What a minibinder needs to recognize TcpC

Our target is TcpC, a conjugative transposon protein from Intrasporangiaceae, or possibly one domain of it. Its binding site spans a helical face and the neighboring strands and loops, with both hydrophobic and polar side chains on display.

The target sequence: MVARYYRDAARGLYEPAKTSPSFFEGSSSGTALVDNVNALNAAKAQKIRVTGETKLKSVQHVKTDLTMDLKSTPPAVPIVTFLVCYDVTGVNVVDSRGKSIVPASRKPTGLRLVGVVNREYPSPDGWRVEYVQPKADSC

The starting binder, 77 residues long: MSEEELEELARRFVESEDWLKGAEELLAFVFKVPPEKVPRLPNPFQIFLILSQMFPPDEAREAFREAFEEYLREKRR

The predicted pose of the binder on its target:
Amino acid sequence: MVARYYRDAARGLYEPAKTSPSFFEGSSSGTALVDNVNALNAAKAQKIRVTGETKLKSVQHVKTDLTMDLKSTPPAVPIVTFLVCYDVTGVNVVDSRGKSIVPASRKPTGLRLVGVVNREYPSPDGWRVEYVQPKADSC
Amino acid sequence: MSEEELEELARRFVESEDWLKGAEELLAFVFKVPPEKVPRLPNPFQIFLILSQMFPPDEAREAFREAFEEYLREKRR
Repeated sequence: MVARYYRDAARGLYEPAKTSPSFFEGSSSGTALVDNVNALNAAKAQKIRVTGETKLKSVQHVKTDLTMDLKSTPPAVPIVTFLVCYDVTGVNVVDSRGKSIVPASRKPTGLRLVGVVNREYPSPDGWRVEYVQPKADSC
Repeated sequence: MSEEELEELARRFVESEDWLKGAEELLAFVFKVPPEKVPRLPNPFQIFLILSQMFPPDEAREAFREAFEEYLREKRR
């Protein structure tokens, strides 16, 4: 699911005018879905598009908690947490004239904590990235 | 969601040496913005939404700083 999330996050912005918000629902939910849709709506309004692909340098398993208790406060759903080192060297963000808005002194990698949940557990197709939390600006 | 609250959050994000904590605070606030209202945000925040989704927070912060400073210059006129 992590690899699909990053692929969809970039590909959804290749042609923002043609992308439906539902495009992200196969790989994201919760705040991660909202973040994708907000970025999409900003890209539509700014007429900005993405090119290239994010590379995953490493995906480290941190925690698995398969507790499912929809009656608790807050409700518990199965979650698997990863530390993800991603590489954006090949990713560009361009305006309507094709001019890059990425700072010239960019850092190529970052570290994120990624929470993957399954509200349809034990269905294998129910896993979605629920949140993404920045942890470092290099790895 | 008021424009003044957004500007204060933006100032803390740009001025903070703890860019990671600043990015977390800005992302948490932006999560509360309904998707249909995103195009109504001032330009720096729309740029931040796009870049923070794709890039590490330090790169998104630098581009946001440039856009926010331009926004402030235009507002003072």

Nothing here is measured: the structures are predicted, and the effect of each swap is inferred from the computed interface. We compare each variant with the best design so far, which we call the incumbent.

1. The predicted outcome of P to I at position 56 is a large loss of binding. The proline lies in the loop between the binder's fourth and fifth helices, against target Y86, G110 and D137. With isoleucine, the binder cannot be placed reliably, perhaps because the loop relies on proline's rigid ring. The starting design remains the incumbent.

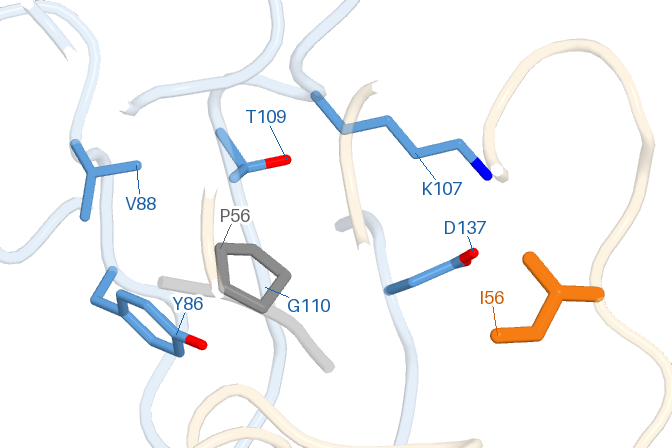
P to I at position 56, overlaid on the earlier pose near target Y86, G110 and D137, with the old side chain gray, the new one orange and target residues blue. Dashes in these pictures mark polar contacts in a single prediction; some don't hold up in repeat predictions, and the text doesn't count them.

2. Against the target, F to L at position 31, I to Y at position 50 and F to Q at position 55 make for a far worse predicted binder. Binder F31 meets target T31 and V34, I50 meets A42, A43 and I48, and F55 nestles among V88, V91, V93 and V102. No dependable arrangement emerges after the swaps. Disrupted hydrophobic packing is plausible, but we cannot single out a position.

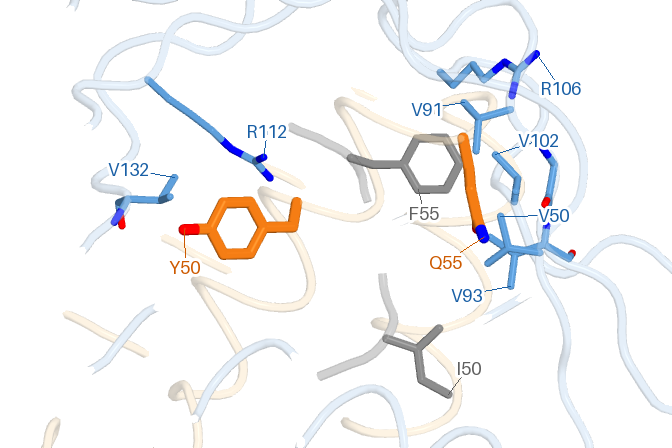
F to Q at position 55 and I to Y at position 50, overlaid on the earlier pose near target V50, V91, V93 and V102.

3. Versus the incumbent, A to F at position 63 is predicted to bind far worse. This alanine, in the binder's fifth helix, rests against target P103. The variant's placement is uncertain, so we can only infer that a phenyl ring crowds a space suited to a methyl group.

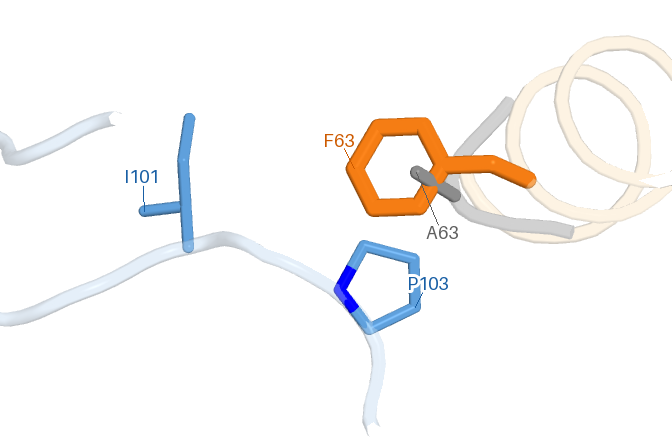
A to F at position 63, beside target I101 and P103.

4. Next come L to M at position 51, D to E at position 58 and E to S at position 59: a gain in predicted affinity. Flexible methionine keeps leucine's contacts with target V93 and I101 and also reaches V102. Binder E58 preserves the salt bridge to target K107 and adds a backbone hydrogen bond with D137, although their negative charges remain close. S59 still touches target R106 and bonds to the backbone of K107. Binder P56 takes up packing with K107, while P35 loses target V37. The swaps share the credit, and all enter the new incumbent.

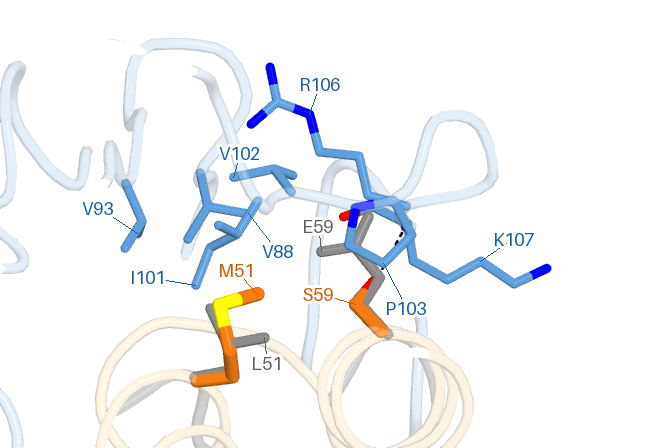
E to S at position 59 and L to M at position 51, with target V93, I101, V102, R106 and K107.

5. The computed outcome of Q to I at position 46, E to W at position 58 and S to D at position 59 is a large loss of binding. Binder Q46 hydrogen bonds to the target's own Q46, and E58 pairs with target K107. Isoleucine and tryptophan cannot reproduce those links, while aspartate puts a charge where serine met target R106 and K107. Without a trustworthy model of the complex, the cause stays open.

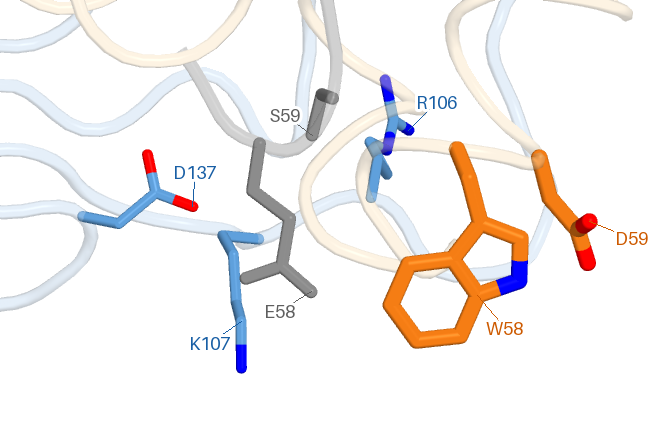
S to D at position 59 and E to W at position 58, overlaid on the earlier pose near target R106, K107 and D137.

6. Together, I to R at position 47, M to E at position 51 and E to L at position 58 make for a much poorer predicted binder. Binder I47 and M51 both cover target I101, and E58 supplies the salt bridge to K107. The variant finds no convincing placement, possibly because it offers charges to a greasy surface and a greasy side chain to a charge.

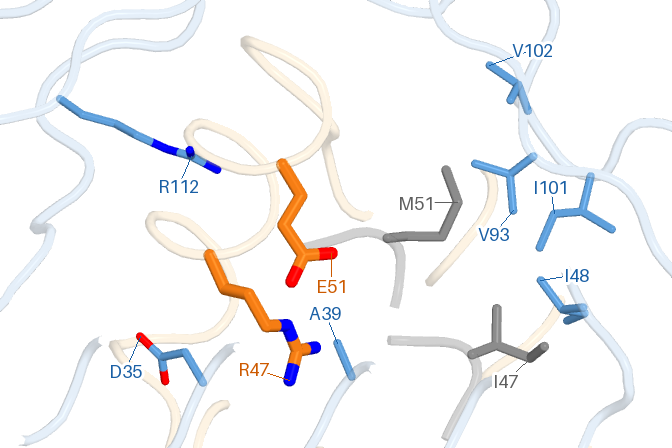
M to E at position 51 and I to R at position 47, overlaid on the earlier pose near target V93, I101 and V102.

7. Compared with the incumbent, Q to W at position 46 is expected to bind worse. Tryptophan still leans on target A42 and Q46, but glutamine's hydrogen bond to the latter disappears. Extra bulk apparently does not repay the loss of a well-placed amide.

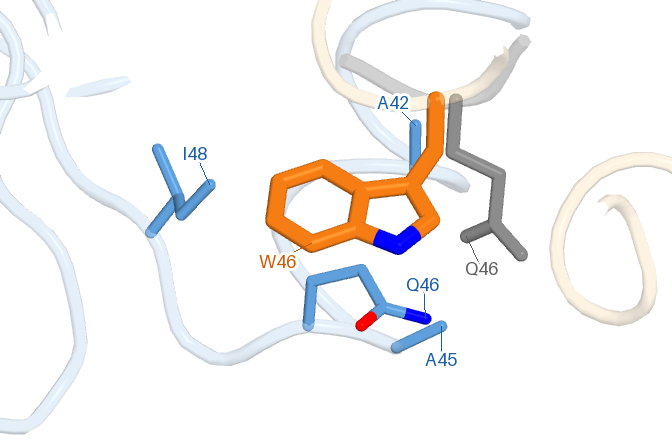
Q to W at position 46, facing target A42, A45 and Q46.

8. Now Q to F at position 53, assessed against the target: a steep loss in predicted affinity. From the binder's fourth helix, glutamine hydrogen bonds to target Y5 and N36, touches D35 and A39, and makes a backbone hydrogen bond with R112. The new complex is too uncertain to read, but a phenyl ring has no polar atoms to offer Y5 or N36, which may explain the loss.

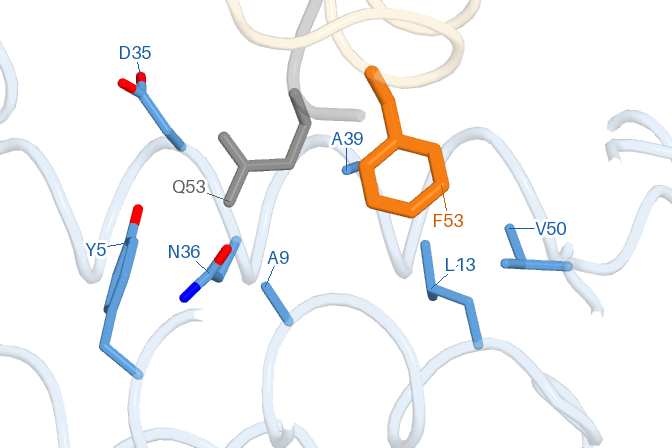
Q to F at position 53, among target Y5, D35, N36 and A39.

9. The modelled result of M to V at position 51, F to L at position 55 and P to H at position 57 is a large loss of binding. Binder M51 and F55 share target V93 and V102, while P57 sits against target P134. No reliable geometry survives. Smaller hydrophobic side chains may underfill the valine patch, though losing the proline could matter as much.

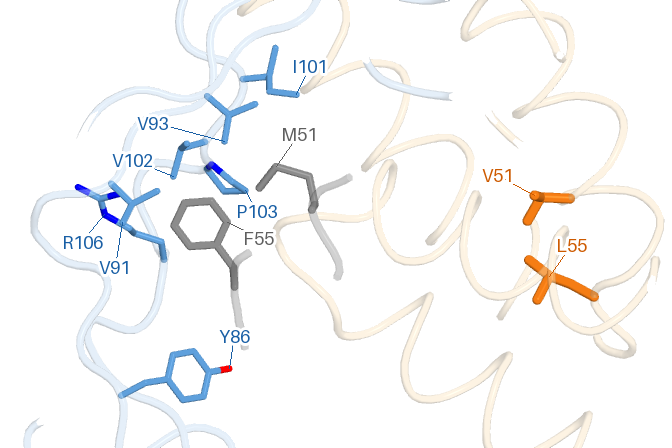
F to L at position 55 and M to V at position 51, overlaid on the earlier pose near target V91, V93, I101 and V102.

10. Against the target, V to L at position 30 makes for a better predicted binder. Either residue, in the binder's second helix, only grazes target N38. The close approach of like charges between binder E58 and target D137 disappears, but the local contacts do not explain the gain. L30 joins the incumbent.

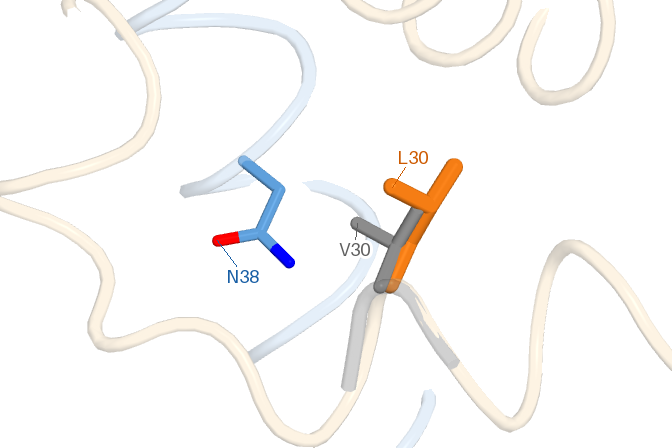
V to L at position 30, near target N38.

11. Versus the incumbent, F to R at position 31 is predicted to bind far better. Arginine retains phenylalanine's contacts with target T31 and V34 and adds a salt bridge to D35. Its long stem seems to do the ring's job while its charged tip finds a partner. Elsewhere, binder V38 loses target N38, and E58 pairs with target K107 while again lying near D137. We carry R31 forward.

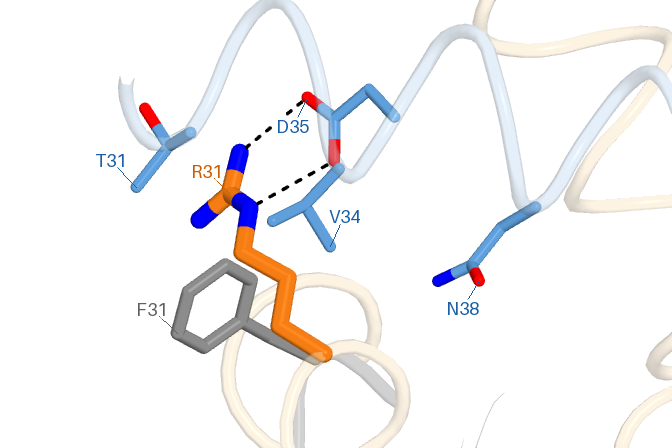
F to R at position 31, with target T31, V34 and D35.

12. The predicted outcome of P to I at position 56, now in the updated incumbent, is a loss of binding. Isoleucine keeps target Y86, K107 and D137 but loses G110. The backbone hydrogen bonds joining binder E58 to target D137 and binder S59 to target K107 also vanish, suggesting that proline holds its neighbors in position.

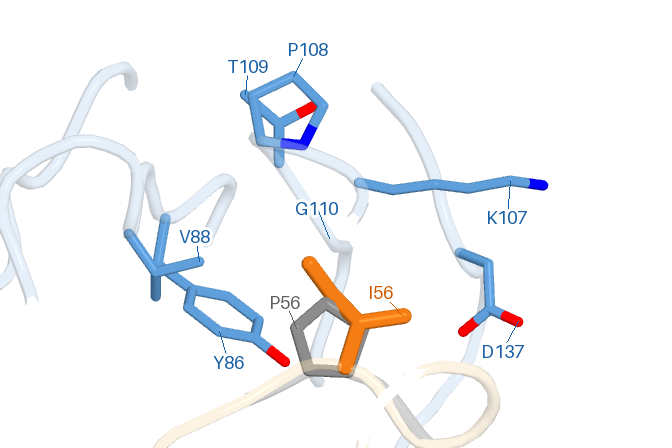
P to I at position 56, with target Y86, K107, G110 and D137.

13. Against the target, P to S at position 35 leaves predicted binding about unchanged. Serine, in the binder's third helix, keeps the backbone hydrogen bond with target N41 and adds a hydrogen bond to N38, which binder V38 also touches again. The new bond may do little more than replace one with water. The incumbent keeps its proline.

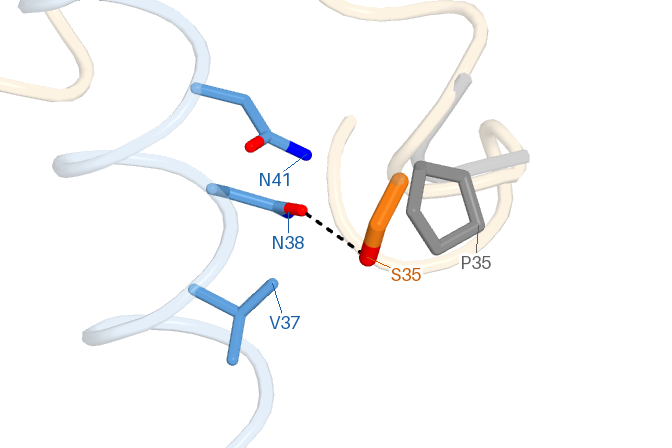
P to S at position 35, beside target V37, N38 and N41.

14. Relative to the incumbent, L to F at position 30, N to I at position 43 and I to R at position 47 give far worse computed binding. Binder F30 gains a backbone hydrogen bond with target N38, but I43 merely touches target Q46, where asparagine made a hydrogen bond. R47 loses that same glutamine and brings a charge beside target I101. Either mismatch could contribute, and this variant cannot separate them.

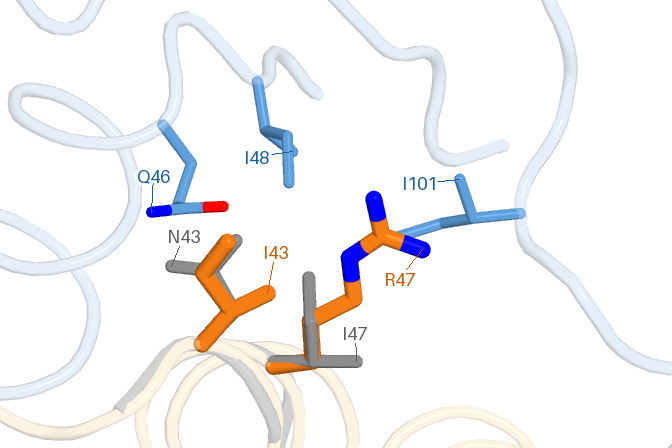
I to R at position 47 and N to I at position 43, with target Q46, I48 and I101.

15. Consider M to G at position 51, F to Y at position 55 and P to S at position 56: a large drop in predicted affinity. Glycine makes no lasting contact, and serine only brushes the target. Y55 gives up target V88 and V91, gaining P103 and a backbone hydrogen bond with Y86. Binder L49 picks up target A42 and M54 gains A9 and L13, but I47 loses its contacts and Q53 its bond to target Y5. Together, the swaps appear to unsettle the fourth helix.

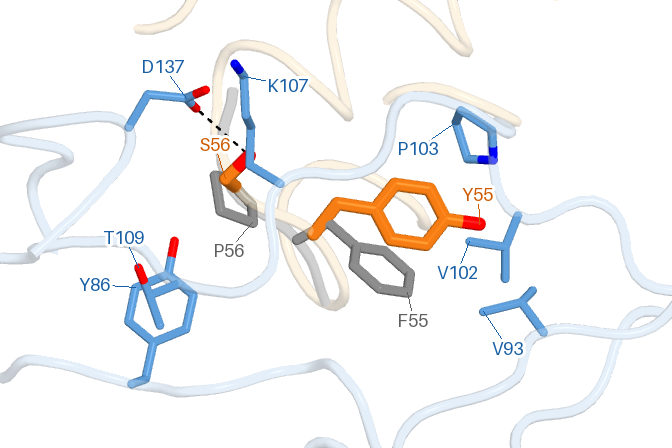
F to Y at position 55 and P to S at position 56, with target Y86, V93, V102 and P103.

16. The expected outcome of F to K at position 55 is a large loss of binding. Lysine hydrogen bonds to the backbone of target V91, but of phenylalanine's hydrophobic partners it keeps only V102. Its positive charge also lands near target R106. Lost packing and repulsion probably outweigh the new bond, and the incumbent stands.

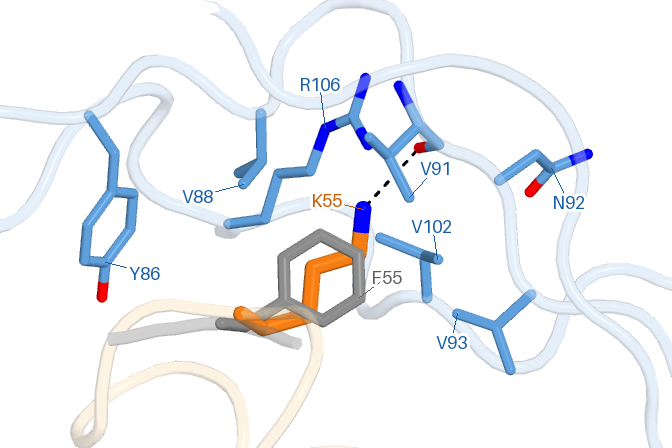
F to K at position 55, among target V88, V91, V93, V102 and R106.

The best design overall is variant 11, predicted to bind far better than the start, with a confidently modelled interface. It carries V to L at position 30, F to R at position 31, L to M at position 51, D to E at position 58 and E to S at position 59.

Its sequence: MSEEELEELARRFVESEDWLKGAEELLAFLRKVPPEKVPRLPNPFQIFLIMSQMFPPESAREAFREAFEEYLREKRR

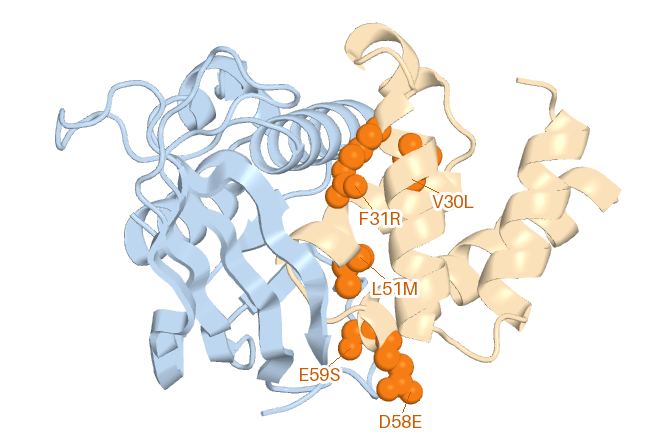
The final complex, with the target pale blue, the binder pale orange and side chains that differ from the start as orange spheres.

So what does TcpC want? The predictions favor hydrophobic cover for its patch of valines and I101, supplied by binder F55, M51 and I47, although only position 55 is tested alone. Along the target's helices, they favor glutamines at binder positions 46 and 53 for hydrogen bonding, leucine at 30, and especially arginine at 31, which combines packing with a salt bridge to target D35. Further along the binder, they favor proline at 56 and a small residue at 63, with E58 and S59 supported as a package with M51.

They disfavor charge on the hydrophobic patch, bulk against target P103, and aromatic rings in place of the hydrogen-bonding glutamines. Nor does an extra hydrogen bond guarantee a gain: the largest predicted improvement adds a polar partner while keeping the packing that its position already provides.